The starting design was a 93-residue minibinder modelled against a CARD domain and Death-like domain-containing protein from Strongyloidoidea.

Target sequence, possibly a single domain of that protein: MQASPISTSIPLPFSKSLNEIKAEQAINLDILRVKLVGISMKDIVPMLVSRRVLKSYEMNEVYSKENSKEQIETLINILQTKNHWMGPFIDSLIRNGQFALVRELIDESNVNRSTSESPK

Starting binder: SPILTLRYDAKTDTLDISLDSPNPRLREAHTEIFIAFRFIDDLEDLVEESIELTEATIEKFVPGAKIKPDVDIEETEDNLIITIEFTIKVPGQ

Modelled complex:
């Protein structure tokens, strides 16, 4: 069976205003609060430090929490203060084989935006 | 050998992702790659994130593939074009 070359063009958010980025991030952070259950922060946080999203003391704050739920909440709260973290975050998920989670994040983000943010 | 090409154009703030291969596993990977790239949100990280995301995605769909990126950056007073060509060697081909 023959197949033609394929090409896809996507917009990147580099021209979006900070307000637009932070609004989308807030939706994504709310979804992640639930979806990260069962995922070790040690599988995510090193990439975020390596890519200078988190400082070492922020990594230590996350790891210092007594359980995974508190670690997740601490990470979410820190990420709310950052501007450009989503790329490195997704990279860490993909490197850890979490493709289904990335797909779910996209799908749920789109649903939440469609149902709750219609301008009327 | 299959070639996957990423081309970023700063004037349009768009990333073109193209694959010239009939390999069905690579074509499936192409679909997943462009989904992940929507989350690249920092230009300074574009090249590194693109390489890491591409390698991880191709490894999932074509285990054992060998991938060689080649980066070309064209910067002028008015524009920035970043092209990354991945030459992919699929096991057994």
């Amino acid at each position: 069976m023959q197949a033609s070359p394929i090409s896809t063009s996507i917009p990147l958010p580099f021209s979006k205003s900070l307000n637009e980025i932070k609004a989308e991030q807030a939706i994504n952070l709310d979804i992640l609060r639930v979806k990260l259950v069962g995922i070790s922060m040690k599988d995510i946080v090193p990439m975020l430090v390596s890519r200078r999203v988190l400082k070492s003391y922020e990594m230590n704050e996350v790891y210092s929490k007594e359980n995974s739920k508190e670690q997740i909440e601490t990470l979410i709260n820190i990420l709310q203060t950052k501007n450009h973290w989503m790329g490195p975050f997704i990279d860490s998920l993909i490197r850890n084989g979490q493709f289904a989670l990335v797909r779910e994040l996209i799908d749920e983000s789109n649903v939440n935006r469609s149902t709750s943010e219609s301008p009327k | 050998s299959p070639i996957l090409t990423l081309r970023y154009d700063a004037k349009t703030d768009t990333l073109d992702i193209s694959l010239d291969s009939p390999n069905p596993r690579l074509r499936e990977a192409h679909t997943e790659i462009f989904i992940a790239f929507r989350f690249i949100d920092d230009l300074e990280d574009l090249v590194e994130e693109s390489i890491e995301l591409t390698e991880a995605t191709i490894e999932k769909f074509v285990p054992g593939a060998k991938i060689k990126p080649d980066v070309d950056i064209e910067e002028t007073e008015d524009n920035l074009i970043i092209t990354i060509e991945f030459t992919i060697k699929v096991p057994g081909q």

All structures and outcomes here were predictions, with no affinity measurements behind them.

The binder's second strand paired with the target's strand through backbone hydrogen bonds running from target Ile6 to Leu12, and several hydrophobic binder side chains surrounded target Phe14. The binder's first helix set Phe39 against a nonpolar patch on the target's helices, while its second helix ran past target Arg51, Asp91 and Arg95. Each variant was made from, and compared with, the best design so far, called the template.

## Asp42Tyr

Asp42Tyr scored far below the starting design and was dropped. The aspartate, in the loop between the binder's helices, had only grazed target Phe14 and His84. The variant could not be placed reliably on the target, and those faint contacts did not explain the loss.

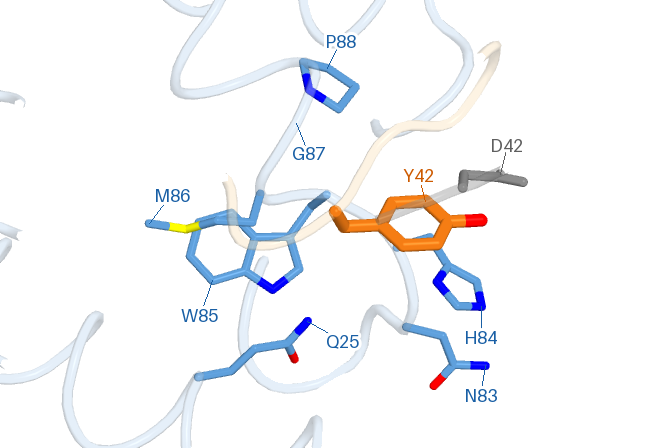
Asp42Tyr laid onto the template's pose near target His84 and Met86, with the old side chain gray, the new one orange and target residues blue. Only one of the repeated predictions is pictured each time, with dashes for its possible hydrogen bonds; the text follows the consensus of the predictions, so the two can differ.

## Phe34Val

In the first helix, Phe34Val was predicted to be strongly deleterious, so the template stood. The phenylalanine had rested against target Thr8 and Ile10. A shorter side chain may have covered that strand less well in this design, but there was no dependable model of the complex to show it.

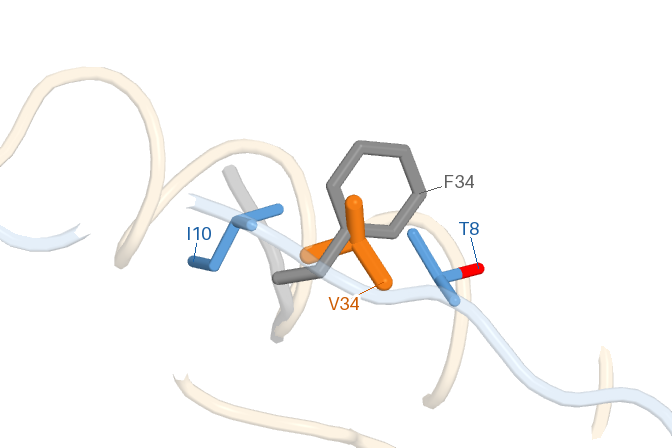
Phe34Val laid onto the template's pose beside target Thr8 and Ile10.

## Glu52Ser and Leu53Ile

Together, Glu52Ser and Leu53Ile in the second helix scored far above the template and were carried forward. The glutamate had formed a salt bridge with target Arg95 but lay close to the like charge of target Asp91. Serine hydrogen-bonded to both, and to target Arg51. Isoleucine kept the leucine's contact with target Asp91 and lost that with Ile94. Relief of charge repulsion was a plausible reason for the gain, though this variant did not separate the two replacements.

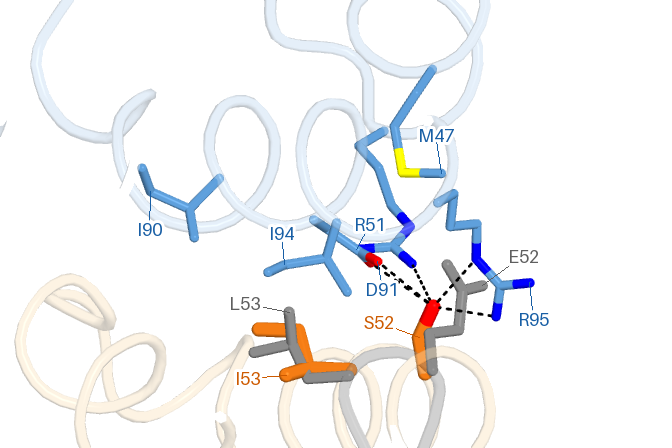
Glu52Ser and Leu53Ile with target Arg51, Asp91, Ile94 and Arg95.

## Glu49Thr

Glu49Thr, one helical turn away, was predicted to be beneficial and joined the template. This glutamate had also paired with an arginine, target Arg51, while sitting near target Asp91. Threonine hydrogen-bonded to that arginine and stayed against target Gly87, and binder Asp45 picked up the salt bridge and a contact with target Pro88. An uncharged hydroxyl probably suited the mixed charges here better than an acid.

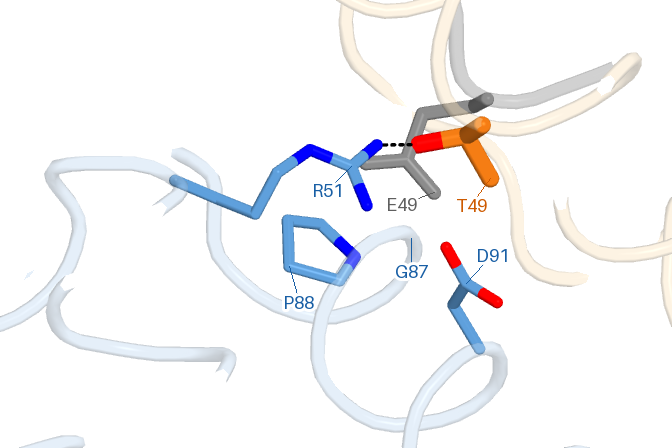
Glu49Thr among target Arg51, Gly87, Pro88 and Asp91.

## Phe37Leu and Asp42Tyr

The variant combining Phe37Leu with Asp42Tyr scored above the template and replaced it. Position 37, in the first helix, only brushed target Ile10 and Leu12 with either side chain, and position 42 stayed against target His84. Binder Phe34 gained contact with target Ile10, and binder Asp41 with target Ile21, while binder Asp45 lost its salt bridge. Asp42Tyr alone had fared badly in the starting design, so its effect apparently depended on the surrounding sequence, and neither replacement could be given the credit.

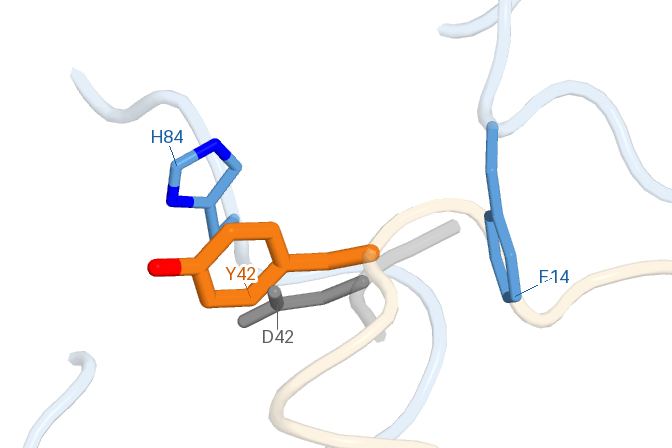
Asp42Tyr beside target Phe14 and His84.

## Phe34His and Ile35Val

Phe34His with Ile35Val was predicted to be neutral and was not adopted. Histidine kept the contact with target Thr8 but not Ile10, and valine lay against target Arg103 as isoleucine had. This part of the first helix seemed able to spare some hydrophobic bulk.

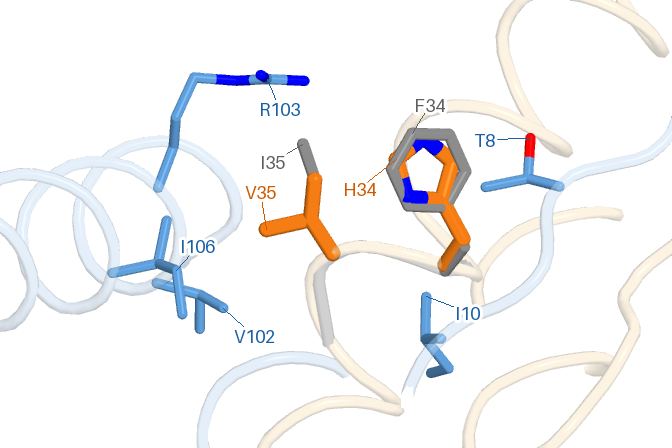
Phe34His and Ile35Val with target Thr8, Ile10 and Arg103.

## Asp13Ile

With Asp13Ile in its second strand, the binder scored far below the template. The aspartate had hydrogen-bonded to the backbone of target Phe14 and Ser15 and to that serine's side chain. Isoleucine preserved the strand pairing and leaned on target Leu12 and Phe14, but its side chain could make none of those bonds, which was the likely cost. Binder Asp41 also lost its contacts with target Ile21 and Gln25.

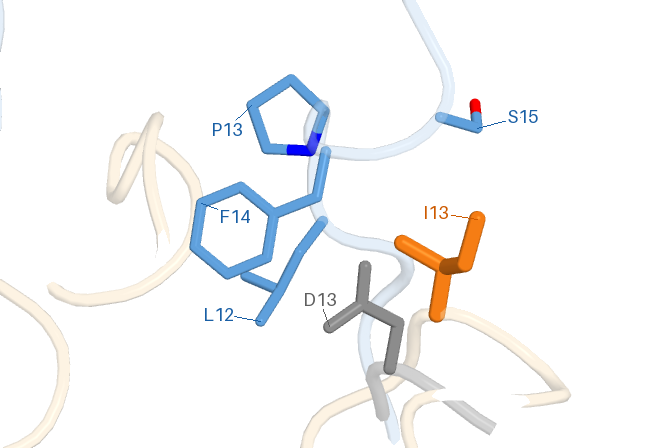
Asp13Ile against target Leu12, Pro13, Phe14 and Ser15.

## Ile17Val and Ser52Arg

The pair Ile17Val and Ser52Arg was predicted to be deleterious. Valine held the second strand's backbone bond to target Thr8 but no longer reached target Ile10. Arginine exchanged the serine's hydrogen bonds for a salt bridge with target Asp91, bringing its positive charge near target Arg51 and Arg95. Lost packing, repulsion or both could have been responsible.

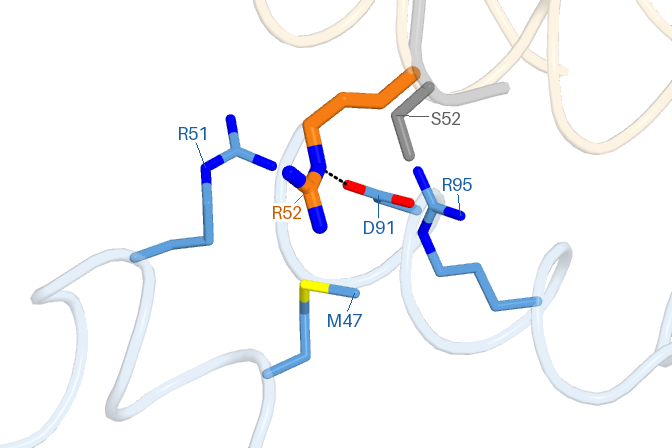
Ser52Arg among target Met47, Arg51, Asp91 and Arg95.

## Asp13Phe and Asp41Ser

Asp13Phe and Asp41Ser together scored far below the template, and no trustworthy binding arrangement emerged. Phenylalanine could not supply the aspartate's hydrogen bonds to target Phe14 and Ser15. In the loop, serine may have been too short to reach target Ile21 and Gln25, but the share of each replacement remained unknown.

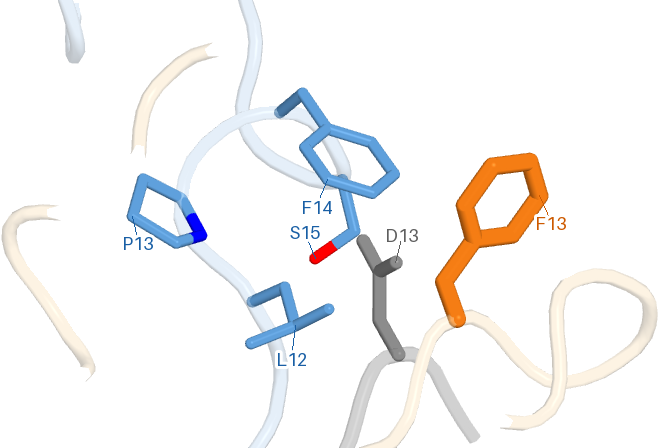
Asp13Phe near target Leu12, Phe14 and Ser15.

## Asp41Leu and Glu55Gln

The prediction for Asp41Leu with Glu55Gln was strongly deleterious. Leucine touched more of the target, including Pro13 and Met86, but gave up the hydrogen bond to target Gln25. In the second helix, Glu55 had scarcely reached target Arg95, and glutamine found no steady partner. That made the loss of a polar group in the loop the likelier cause, although it was not tested alone.

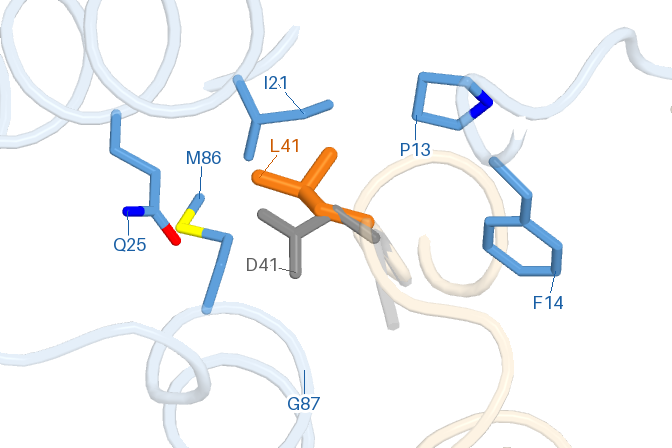
Asp41Leu with target Pro13, Ile21, Gln25 and Met86.

## His30Gln and Ser52Lys

Combining His30Gln and Ser52Lys gave a variant that scored far below the template and could not be positioned with confidence. The histidine, in the first helix, had rested on target Ile6, and the serine had bonded to target Asp91 and Arg95. Lysine may have been repelled by the target's nearby arginines, though the glutamine could also have contributed.

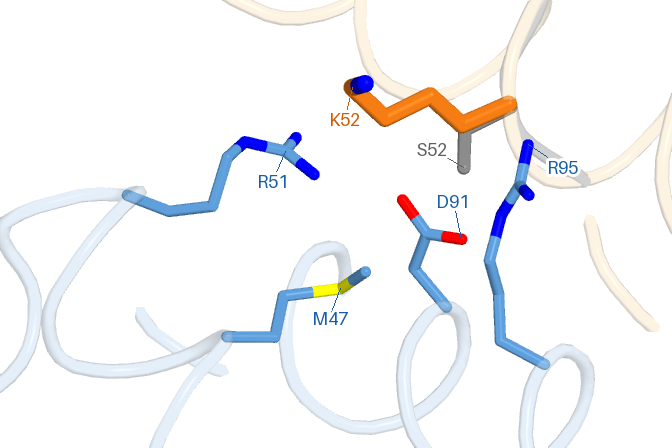
Ser52Lys laid onto the template's pose near target Arg51, Asp91 and Arg95.

## Phe34Val and Lys60His

Phe34Val with Lys60His scored about level with the template, which was retained. Valine touched target Thr8 but not Ile10, and histidine, in the second helix, took over the lysine's contact with target Phe99. The heavy penalty for Phe34Val in the starting design did not recur, perhaps because the interface was now better supported elsewhere or because the histidine compensated.

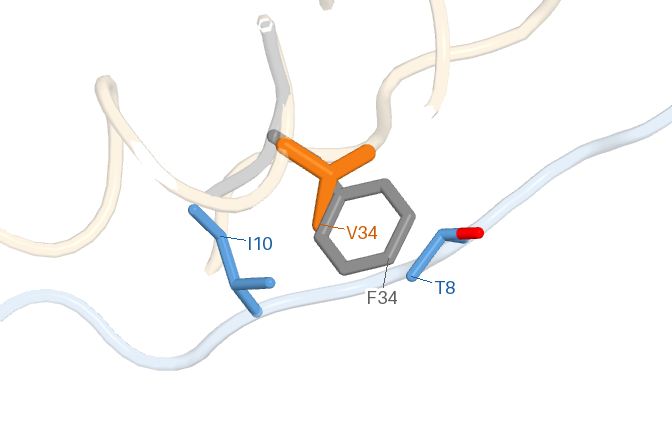
Phe34Val beside target Thr8 and Ile10.

## His30Tyr

His30Tyr was predicted to be neutral and was not kept. Tyrosine stayed on target Ile6, reached target Ser7 and hydrogen-bonded to both the backbone and side chain of target Thr8. Meanwhile binder Phe34 lost contact with target Ile10, which may have offset the new interactions.

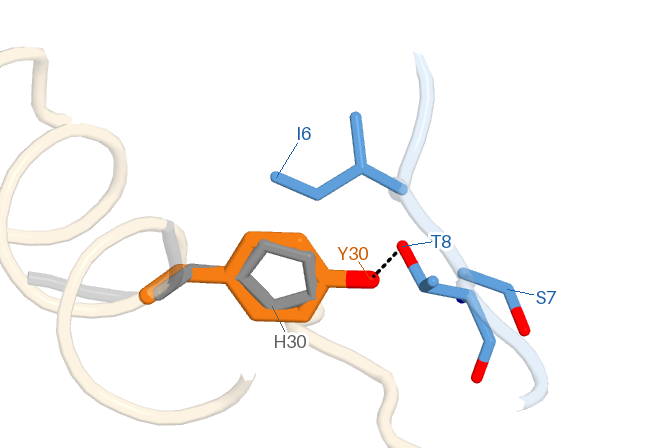
His30Tyr along target Ile6, Ser7 and Thr8.

## Ser52Glu

Restoring the original residue through Ser52Glu produced a variant that scored far below the template. Glutamate formed salt bridges with target Arg51 and Arg95 but again lay close to target Asp91, and binder Leu46 lost contact with target Phe14. This single replacement showed that the serine mattered in its own right. The salt bridges apparently could not make up for crowding a longer, acidic side chain against another acid.

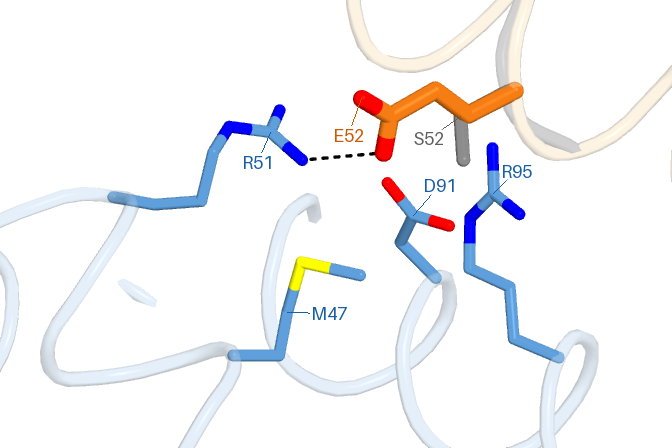
Ser52Glu among target Met47, Arg51, Asp91 and Arg95.

## Phe34Leu and Tyr42Asp

A neutral result was predicted for Phe34Leu with Tyr42Asp, leaving the template unchanged. Leucine covered target Thr8 and Ile10 as phenylalanine had, and aspartate stayed against target His84. Binder Asp41 gained a backbone hydrogen bond to that histidine, and binder Asp45 regained its salt bridge with target Arg51. Neither aromatic ring seemed essential in this setting.

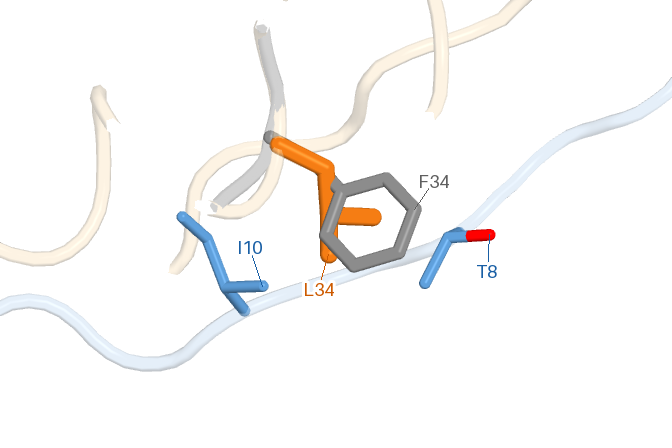
Phe34Leu beside target Thr8 and Ile10.

## Ser18Val and Ser52Glu

Ser18Val plus Ser52Glu scored far below the template. In the second strand, valine kept the serine's contact with target Ser7. The glutamate only skimmed target Arg51, with the hydrogen bonds to target Asp91 and Arg95 gone, and other binder residues lost contacts with target Ile6, Arg95 and Phe99. Given its effect alone, Ser52Glu was probably enough to account for the decline.

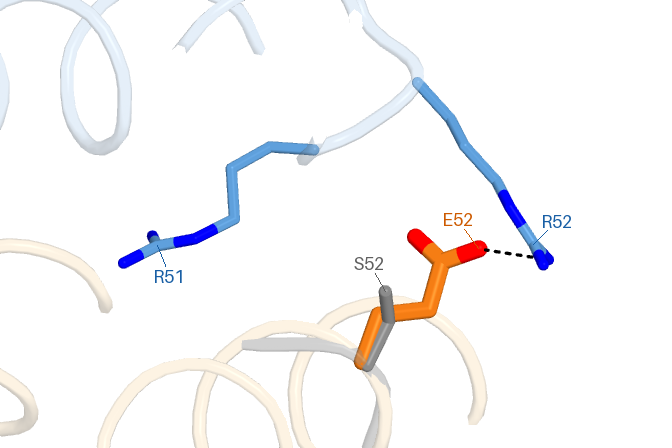
Ser52Glu near target Arg51 and target Arg52, with the template laid onto the variant's pose.

## Phe39Asp

Phe39Asp was predicted to be highly deleterious and yielded no reliable complex. From the first helix, the phenylalanine had nestled among target Met86, Ile90, Val102, Leu105 and Ile106. Aspartate presumably both removed that packing and put a charge where the surroundings were nonpolar.

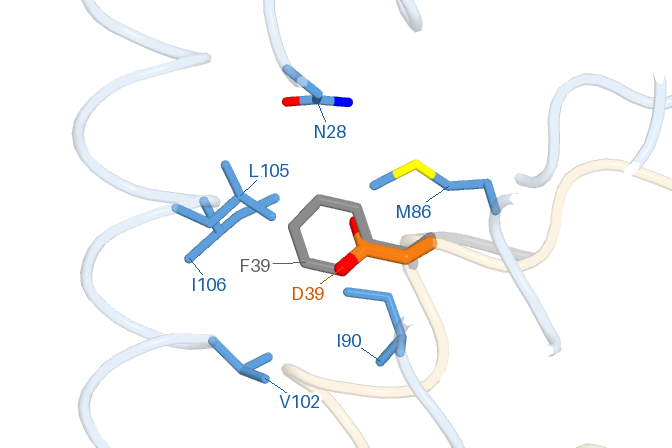
Phe39Asp laid onto the template's pose among target Met86, Ile90, Val102, Leu105 and Ile106.

## The final design and the target's preferences

The best design carried Phe37Leu, Asp42Tyr, Glu49Thr, Glu52Ser and Leu53Ile. It scored far above the start, and its interface was predicted with confidence.

Final binder: SPILTLRYDAKTDTLDISLDSPNPRLREAHTEIFIALRFIDYLEDLVETSISITEATIEKFVPGAKIKPDVDIEETEDNLIITIEFTIKVPGQ

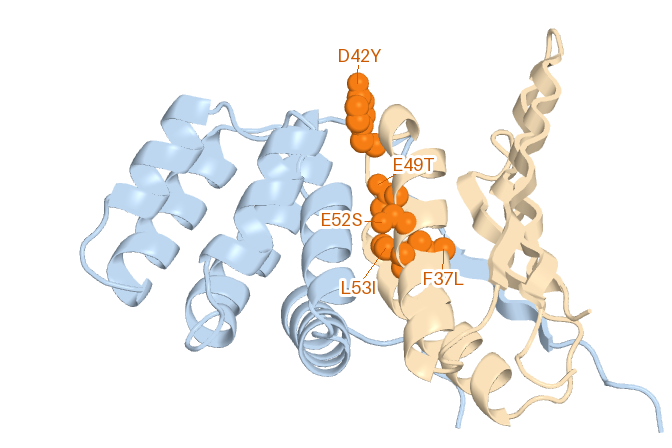
The whole final complex, with the target pale blue, the binder pale orange and side chains that differ from the start as orange spheres.

The favored models kept the binder's second strand paired with the target's and enclosed target Phe14 with binder Tyr8, Ile40, Leu43 and Leu46, although those side chains were never varied. The predictions favored a large hydrophobic residue at binder position 39 and an aspartate at 13 to accept hydrogen bonds from target Phe14 and Ser15. They also favored keeping binder Asp41 near target Gln25, on the weaker evidence of paired replacements.

Opposite target Arg51, Asp91 and Arg95, the predictions favored small, uncharged hydroxyl side chains: threonine at binder position 49 and serine at 52. Binder positions 30, 34, 35, 42 and 60 tolerated the alternatives tried in the final design, though 34 and 42 had been sensitive in the starting one. The choices to avoid, by these predictions, were an acid at binder position 39, a hydrophobic residue at 13, and a long charged side chain at 52, most clearly glutamate, even when it offered salt bridges.